Reading a minibinder interface, mutation by mutation

The surface this binder covers on its target, Pathogenicity locus, is built from helices and loops, with two adjacent tryptophans set among acidic and basic side chains. The binder is a 68-residue miniprotein that lays its second and third helices against this patch.

Target sequence: MLRKQKVKLAAIASFQTHDLARVLGCTEERAKLLIALAQFQTIPSAGPDLAKHVIDLGVYSLAELKGKDPAELFDQLERLYGFRIDPCVEDGIRLMVHHAETPCSGKRWWDFTEERKWYRQKHGYPDTRPER

Starting binder sequence: ESLEKRVVRRARREYRRRFGTDNRYVENMFDELLNTDSYEDSLFDSMLSYLADQFGEDVDDLYRKLAQ

All structures and binding effects here are computed, so experiments might show something different. Each mutant is made from and compared with the parent sequence, the best design up to that point. Mutations always refer to the binder.

Problem: What happens when Y25V trades an aromatic ring in helix 2 for a small branched side chain?

Solution: Predicted binding is about unchanged, and the parent sequence stays. Tyr25 lies against the target's Asp49, Leu50, His53, Cys88, Val89 and Trp109, hydrogen bonding to His53. Valine keeps only Leu50, Cys88 and Trp109, including a backbone hydrogen bond to Trp109, which may be the part that matters.

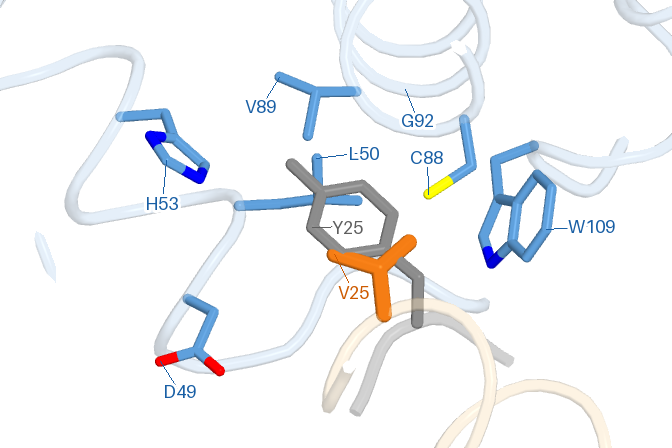
Y25V beside target Leu50, His53, Cys88 and Trp109, with the old side chain gray, the new one orange and target residues blue. The close-ups each come from a single predicted structure, whose polar contacts are dashed; the text goes by what most predictions agree on, which may be fewer bonds.

Problem: How does E32Q, turning a helix 2 acid into its amide, fare?

Solution: It ranks far worse. Glu32 rests against target Arg108 and Trp110 and forms a salt bridge with the arginine. Glutamine hydrogen bonds to target Arg108 and the Ser45 backbone, but these neutral bonds apparently cannot replace the charge pair and tryptophan contact.

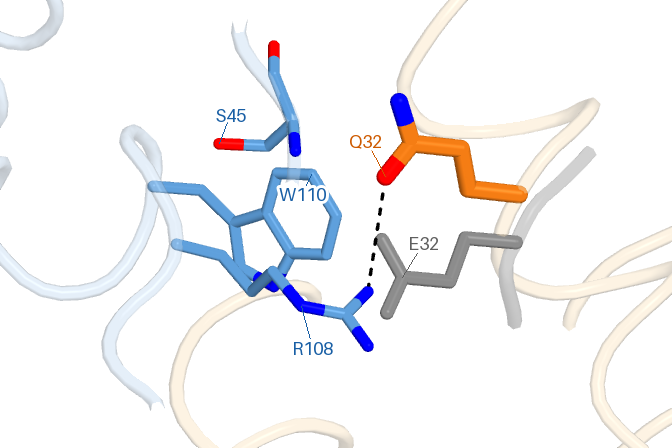
E32Q with target Ser45, Arg108 and Trp110.

Problem: What does Q54R do by adding a positive charge to helix 3?

Solution: It is predicted to improve binding, and Arg54 joins the parent sequence. Gln54 only grazes Asp86 and Pro87 of the target, whereas the longer arginine makes a salt bridge with Asp86, the likely source of the gain.

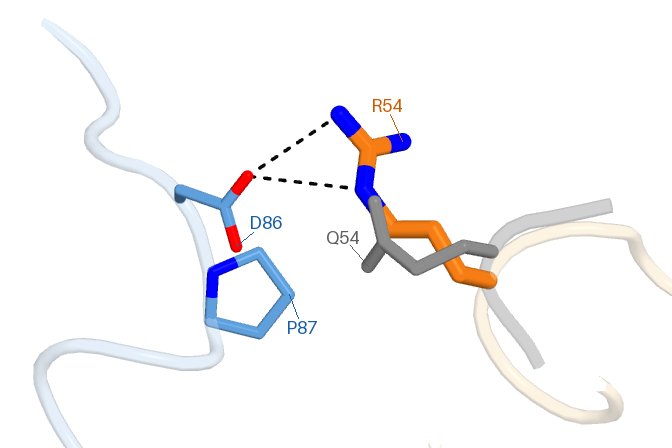
Q54R with target Asp86 and Pro87.

Problem: S46F puts an aromatic ring on helix 3. What follows?

Solution: Predicted binding is sharply reduced. Ser46 nestles against target Trp110 and Asp111 and hydrogen bonds to the aspartate. The mutant cannot be placed reliably, but phenylalanine lacks the hydroxyl and is probably too bulky.

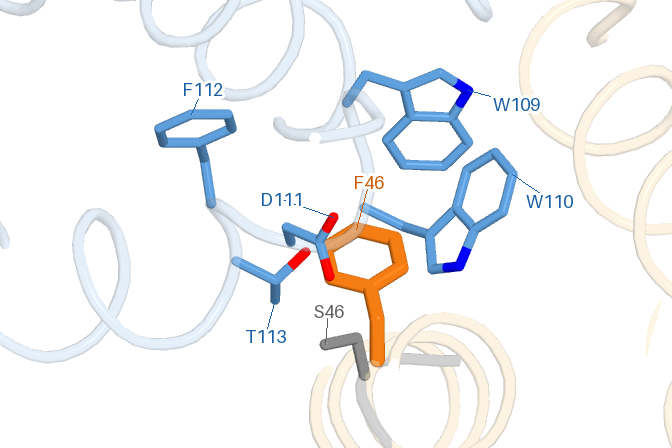
S46F overlaid on the parent's pose, near target Trp110 and Asp111.

Problem: How do N23R in a loop, E32K in helix 2 and Y50F in helix 3 act together?

Solution: The combination is computed to be strongly unfavorable, with no dependable pose. In the parent, Asn23 hydrogen bonds to target Asp86, Glu32 pairs with target Arg108, and Tyr50 touches target Cys88, Trp109 and Thr113. Charge reversal beside Arg108 is a plausible cause, though this mutant cannot separate the three mutations.

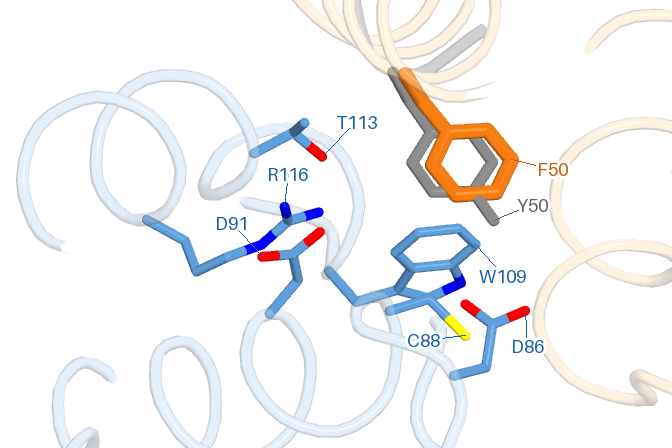
The Y50F part of this mutant overlaid on the parent's pose, near target Cys88, Trp109 and Thr113.

Problem: What if Y50E replaces that helix 3 tyrosine with an acid?

Solution: This is predicted to impair binding severely. The ring that lay on target Cys88, Trp109 and Thr113 is gone, and the new contacts are uncertain. A carboxylate probably suits this largely nonpolar spot poorly.

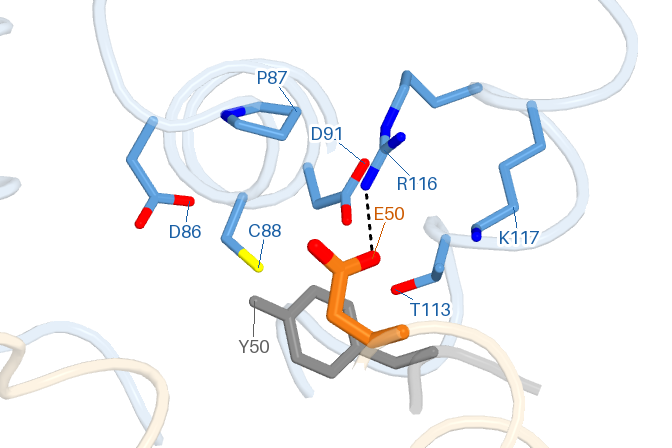
Y50E with target Asp86, Cys88, Asp91 and Thr113.

Problem: Where does L43Q, a polar substitution in helix 3, rank?

Solution: It ranks worse. Both residues contact target Arg108 and make a backbone hydrogen bond to Trp110, and glutamine adds a bond to the target's Gly106 backbone. Since no contact is lost, the contacts alone do not explain the drop.

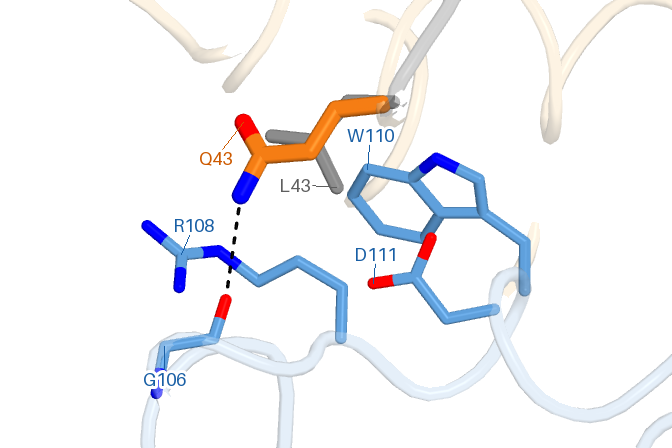
L43Q with target Gly106, Arg108 and Trp110.

Problem: S46Y offers both a ring and a hydroxyl. What is the effect?

Solution: Predicted binding is greatly reduced, and no clear binding mode emerges. Tyrosine holds its hydroxyl much farther from the backbone than serine does, so it probably cannot reproduce the close fit to target Trp110 and Asp111.

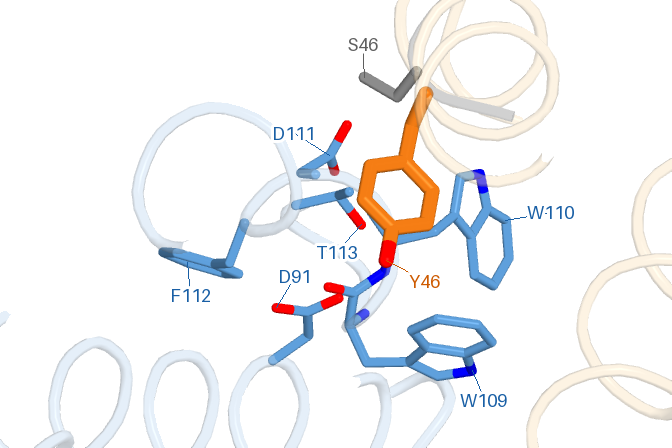
S46Y overlaid on the parent's pose, near target Trp109, Trp110 and Asp111.

Problem: What comes of combining M29F in helix 2 with L43I and Y50A in helix 3?

Solution: The mutant ranks far worse and has no trustworthy placement. In the parent, Met29 spans both target tryptophans, Leu43 meets target Arg108, and Tyr50 covers target Trp109. Alanine may leave a gap, or the other two may fit badly; their shares are unknown.

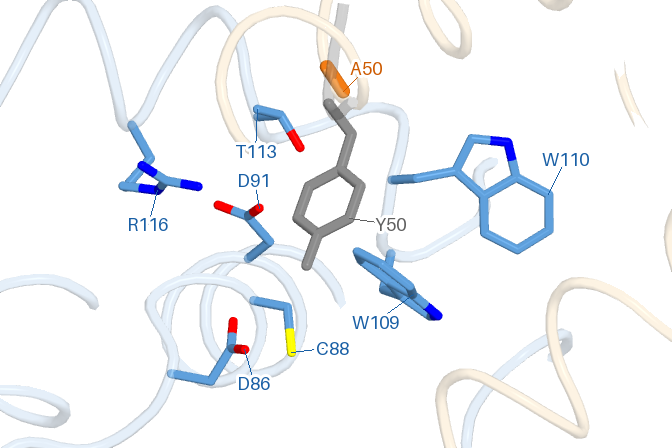
The Y50A part of this mutant overlaid on the parent's pose, near target Cys88, Trp109 and Thr113.

Problem: How does the set Y25V, M29L and S46Y compare with the parent sequence?

Solution: It is computed to be highly unfavorable. All three original residues touch the target's tryptophan pair, and where their replacements sit is unclear. S46Y could account for the result, since alone it causes a large predicted loss while Y25V does not. The effect of M29L is unresolved.

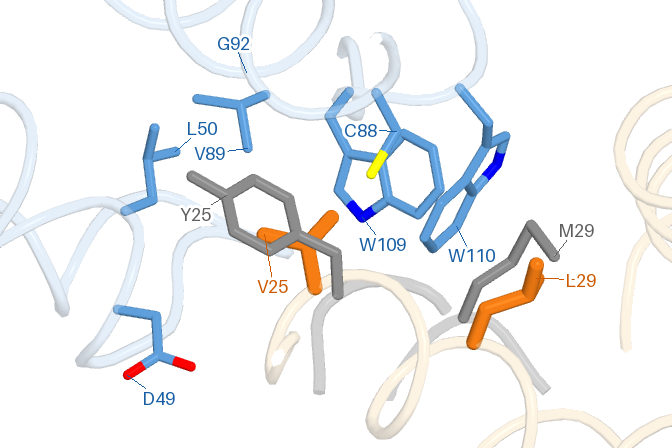
Y25V and M29L with target Leu50, Cys88, Trp109 and Trp110.

Problem: What does R54F yield by exchanging a helix 3 charge for a ring?

Solution: A large reduction in predicted binding. Phenylalanine leans on target Pro87 and gives up the salt bridge to Asp86. Elsewhere, binder Leu43 gains contact with target Trp110, while binder Ser46 loses its packing on target Asp111. Together with Q54R, this suggests that the charge pair is what counts here.

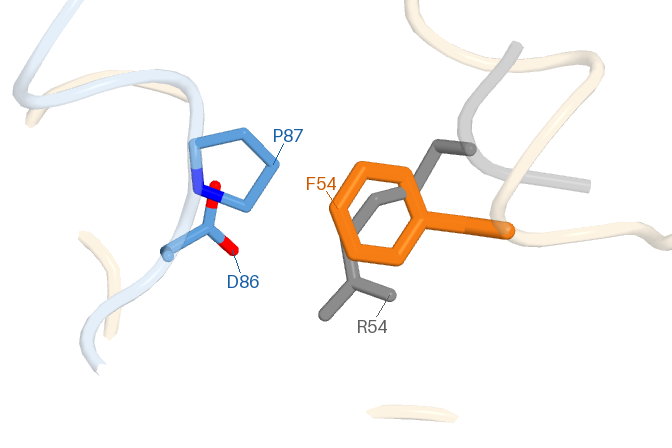
R54F with target Asp86 and Pro87.

Problem: On its own, Y50F removes just a hydroxyl. How does it rank?

Solution: It ranks better, so Phe50 is carried forward with Arg54. The ring stays on target Trp109 and Thr113 but leaves Cys88. Tyr50 hydrogen bonds to target Asp86 in the starting design but no longer once Arg54 is present, so the mutation may remove a poorly satisfied polar group. The earlier loss with N23R and E32K thus probably comes from those companions.

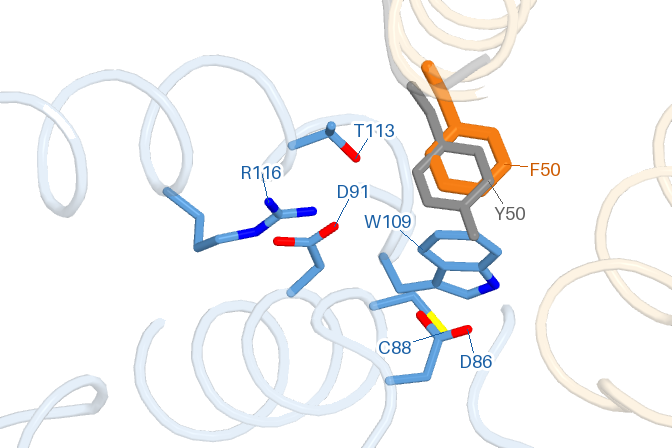
Y50F with target Asp86, Cys88, Trp109 and Thr113.

Problem: What is the effect of S42T, which adds a methyl group in helix 3?

Solution: Predicted binding is essentially unchanged, and Ser42 stays. Either residue merely brushes target Asp111, presumably leaving little to gain or lose.

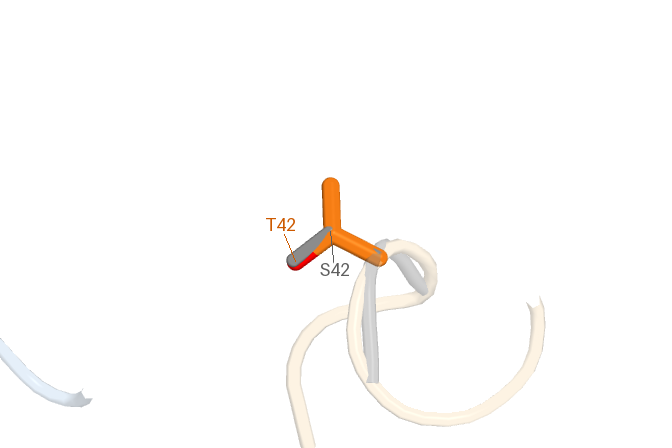
S42T, with no target residue close enough to draw.

Problem: How does the charge reversal E32K behave alone?

Solution: It is predicted to impair binding greatly, leaving the pose uncertain. Lysine cannot form the glutamate's salt bridge and may repel target Arg108. As with E32Q, the missing negative charge is the likely cause.

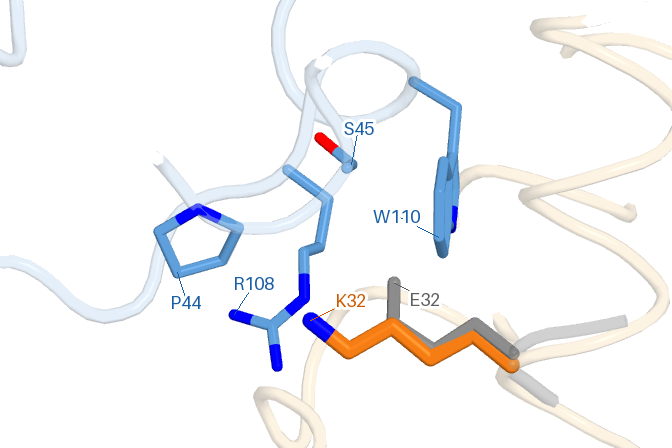
E32K overlaid on the parent's pose, near target Ser45, Arg108 and Trp110.

Problem: What about S46T, another serine-to-threonine mutation in helix 3?

Solution: It ranks far worse, with no reliable docking. Threonine keeps a hydroxyl, yet its extra methyl may crowd the spot where serine meets target Trp110 and Asp111. Limited space would also explain the results with both aromatic residues.

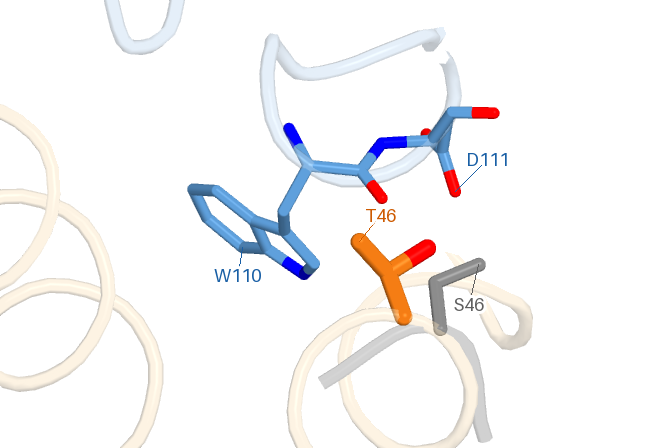
S46T overlaid on the parent's pose, near target Trp110 and Asp111.

Problem: What does S46Y do now that the parent sequence carries Phe50?

Solution: It is again computed to be strongly unfavorable, and its position is unresolved. Trimming binder residue 50 apparently opens no room for a ring beside target Trp110 and Asp111.

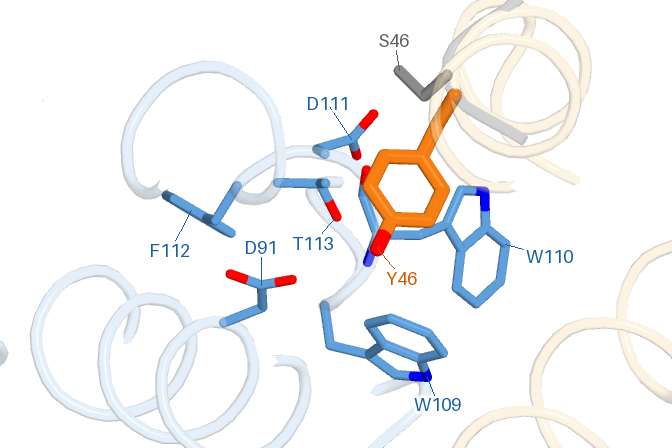
S46Y overlaid on the parent's pose, near target Trp110, Asp111 and Thr113.

Problem: What results from R24S and N28D in helix 2 together with S49N in helix 3?

Solution: Predicted binding is improved, and all three are kept. Ser24 hydrogen bonds to target Asp49 in place of the arginine's packing and salt bridge. Residue 28 still only skims target Gly47, and residue 49 still rests on target Glu114. These contacts offer no clear reason for the gain, and no single mutation can take the credit.

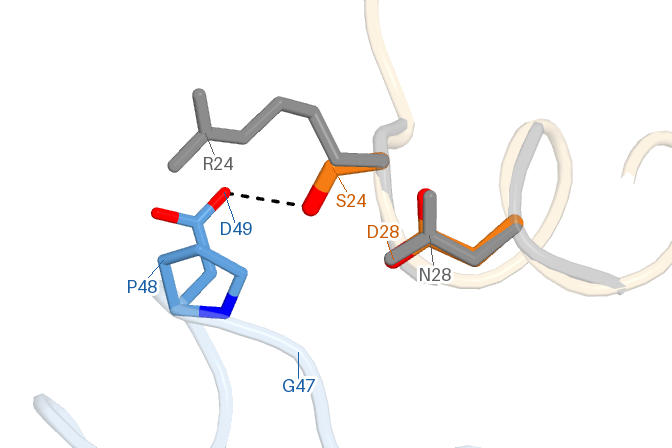
R24S and N28D with target Gly47, Pro48 and Asp49.

The best design overall carries R24S, N28D, S49N, Y50F and Q54R. It ranks far better than the start, and its interface is predicted with confidence.

Final binder sequence: ESLEKRVVRRARREYRRRFGTDNSYVEDMFDELLNTDSYEDSLFDSMLNFLADRFGEDVDDLYRKLAQ

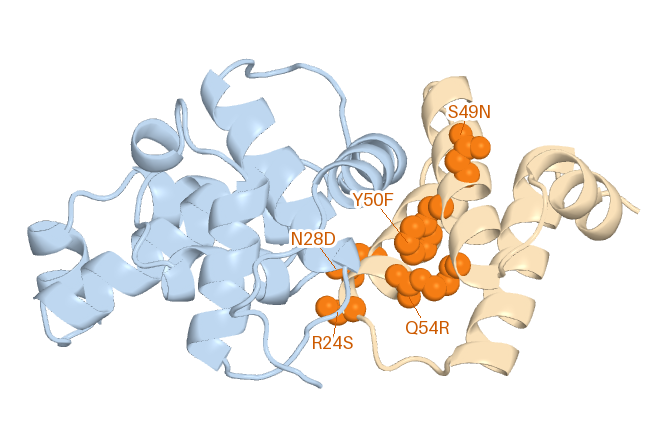
The final complex, with the target pale blue, the binder pale orange and side chains that differ from the start as orange spheres.

The predictions favor a binder that covers target Trp109 and Trp110 with hydrophobic side chains, here Tyr25, Val26, Met29, Leu33 and Phe50. Position 25 tolerates valine, while position 50 does best with phenylalanine, at least alongside Arg54. Two charge pairs flank this core: binder Glu32 with target Arg108, and binder Arg54 with target Asp86. The salt bridge from position 24 appears dispensable in the combination tried. Position 46 favors a small serine bonded to target Asp111, and position 43 prefers leucine to glutamine. The changes the predictions disfavor most are enlarging Ser46, neutralizing or reversing Glu32, placing an acid at position 50, and trading Arg54 for a nonpolar ring.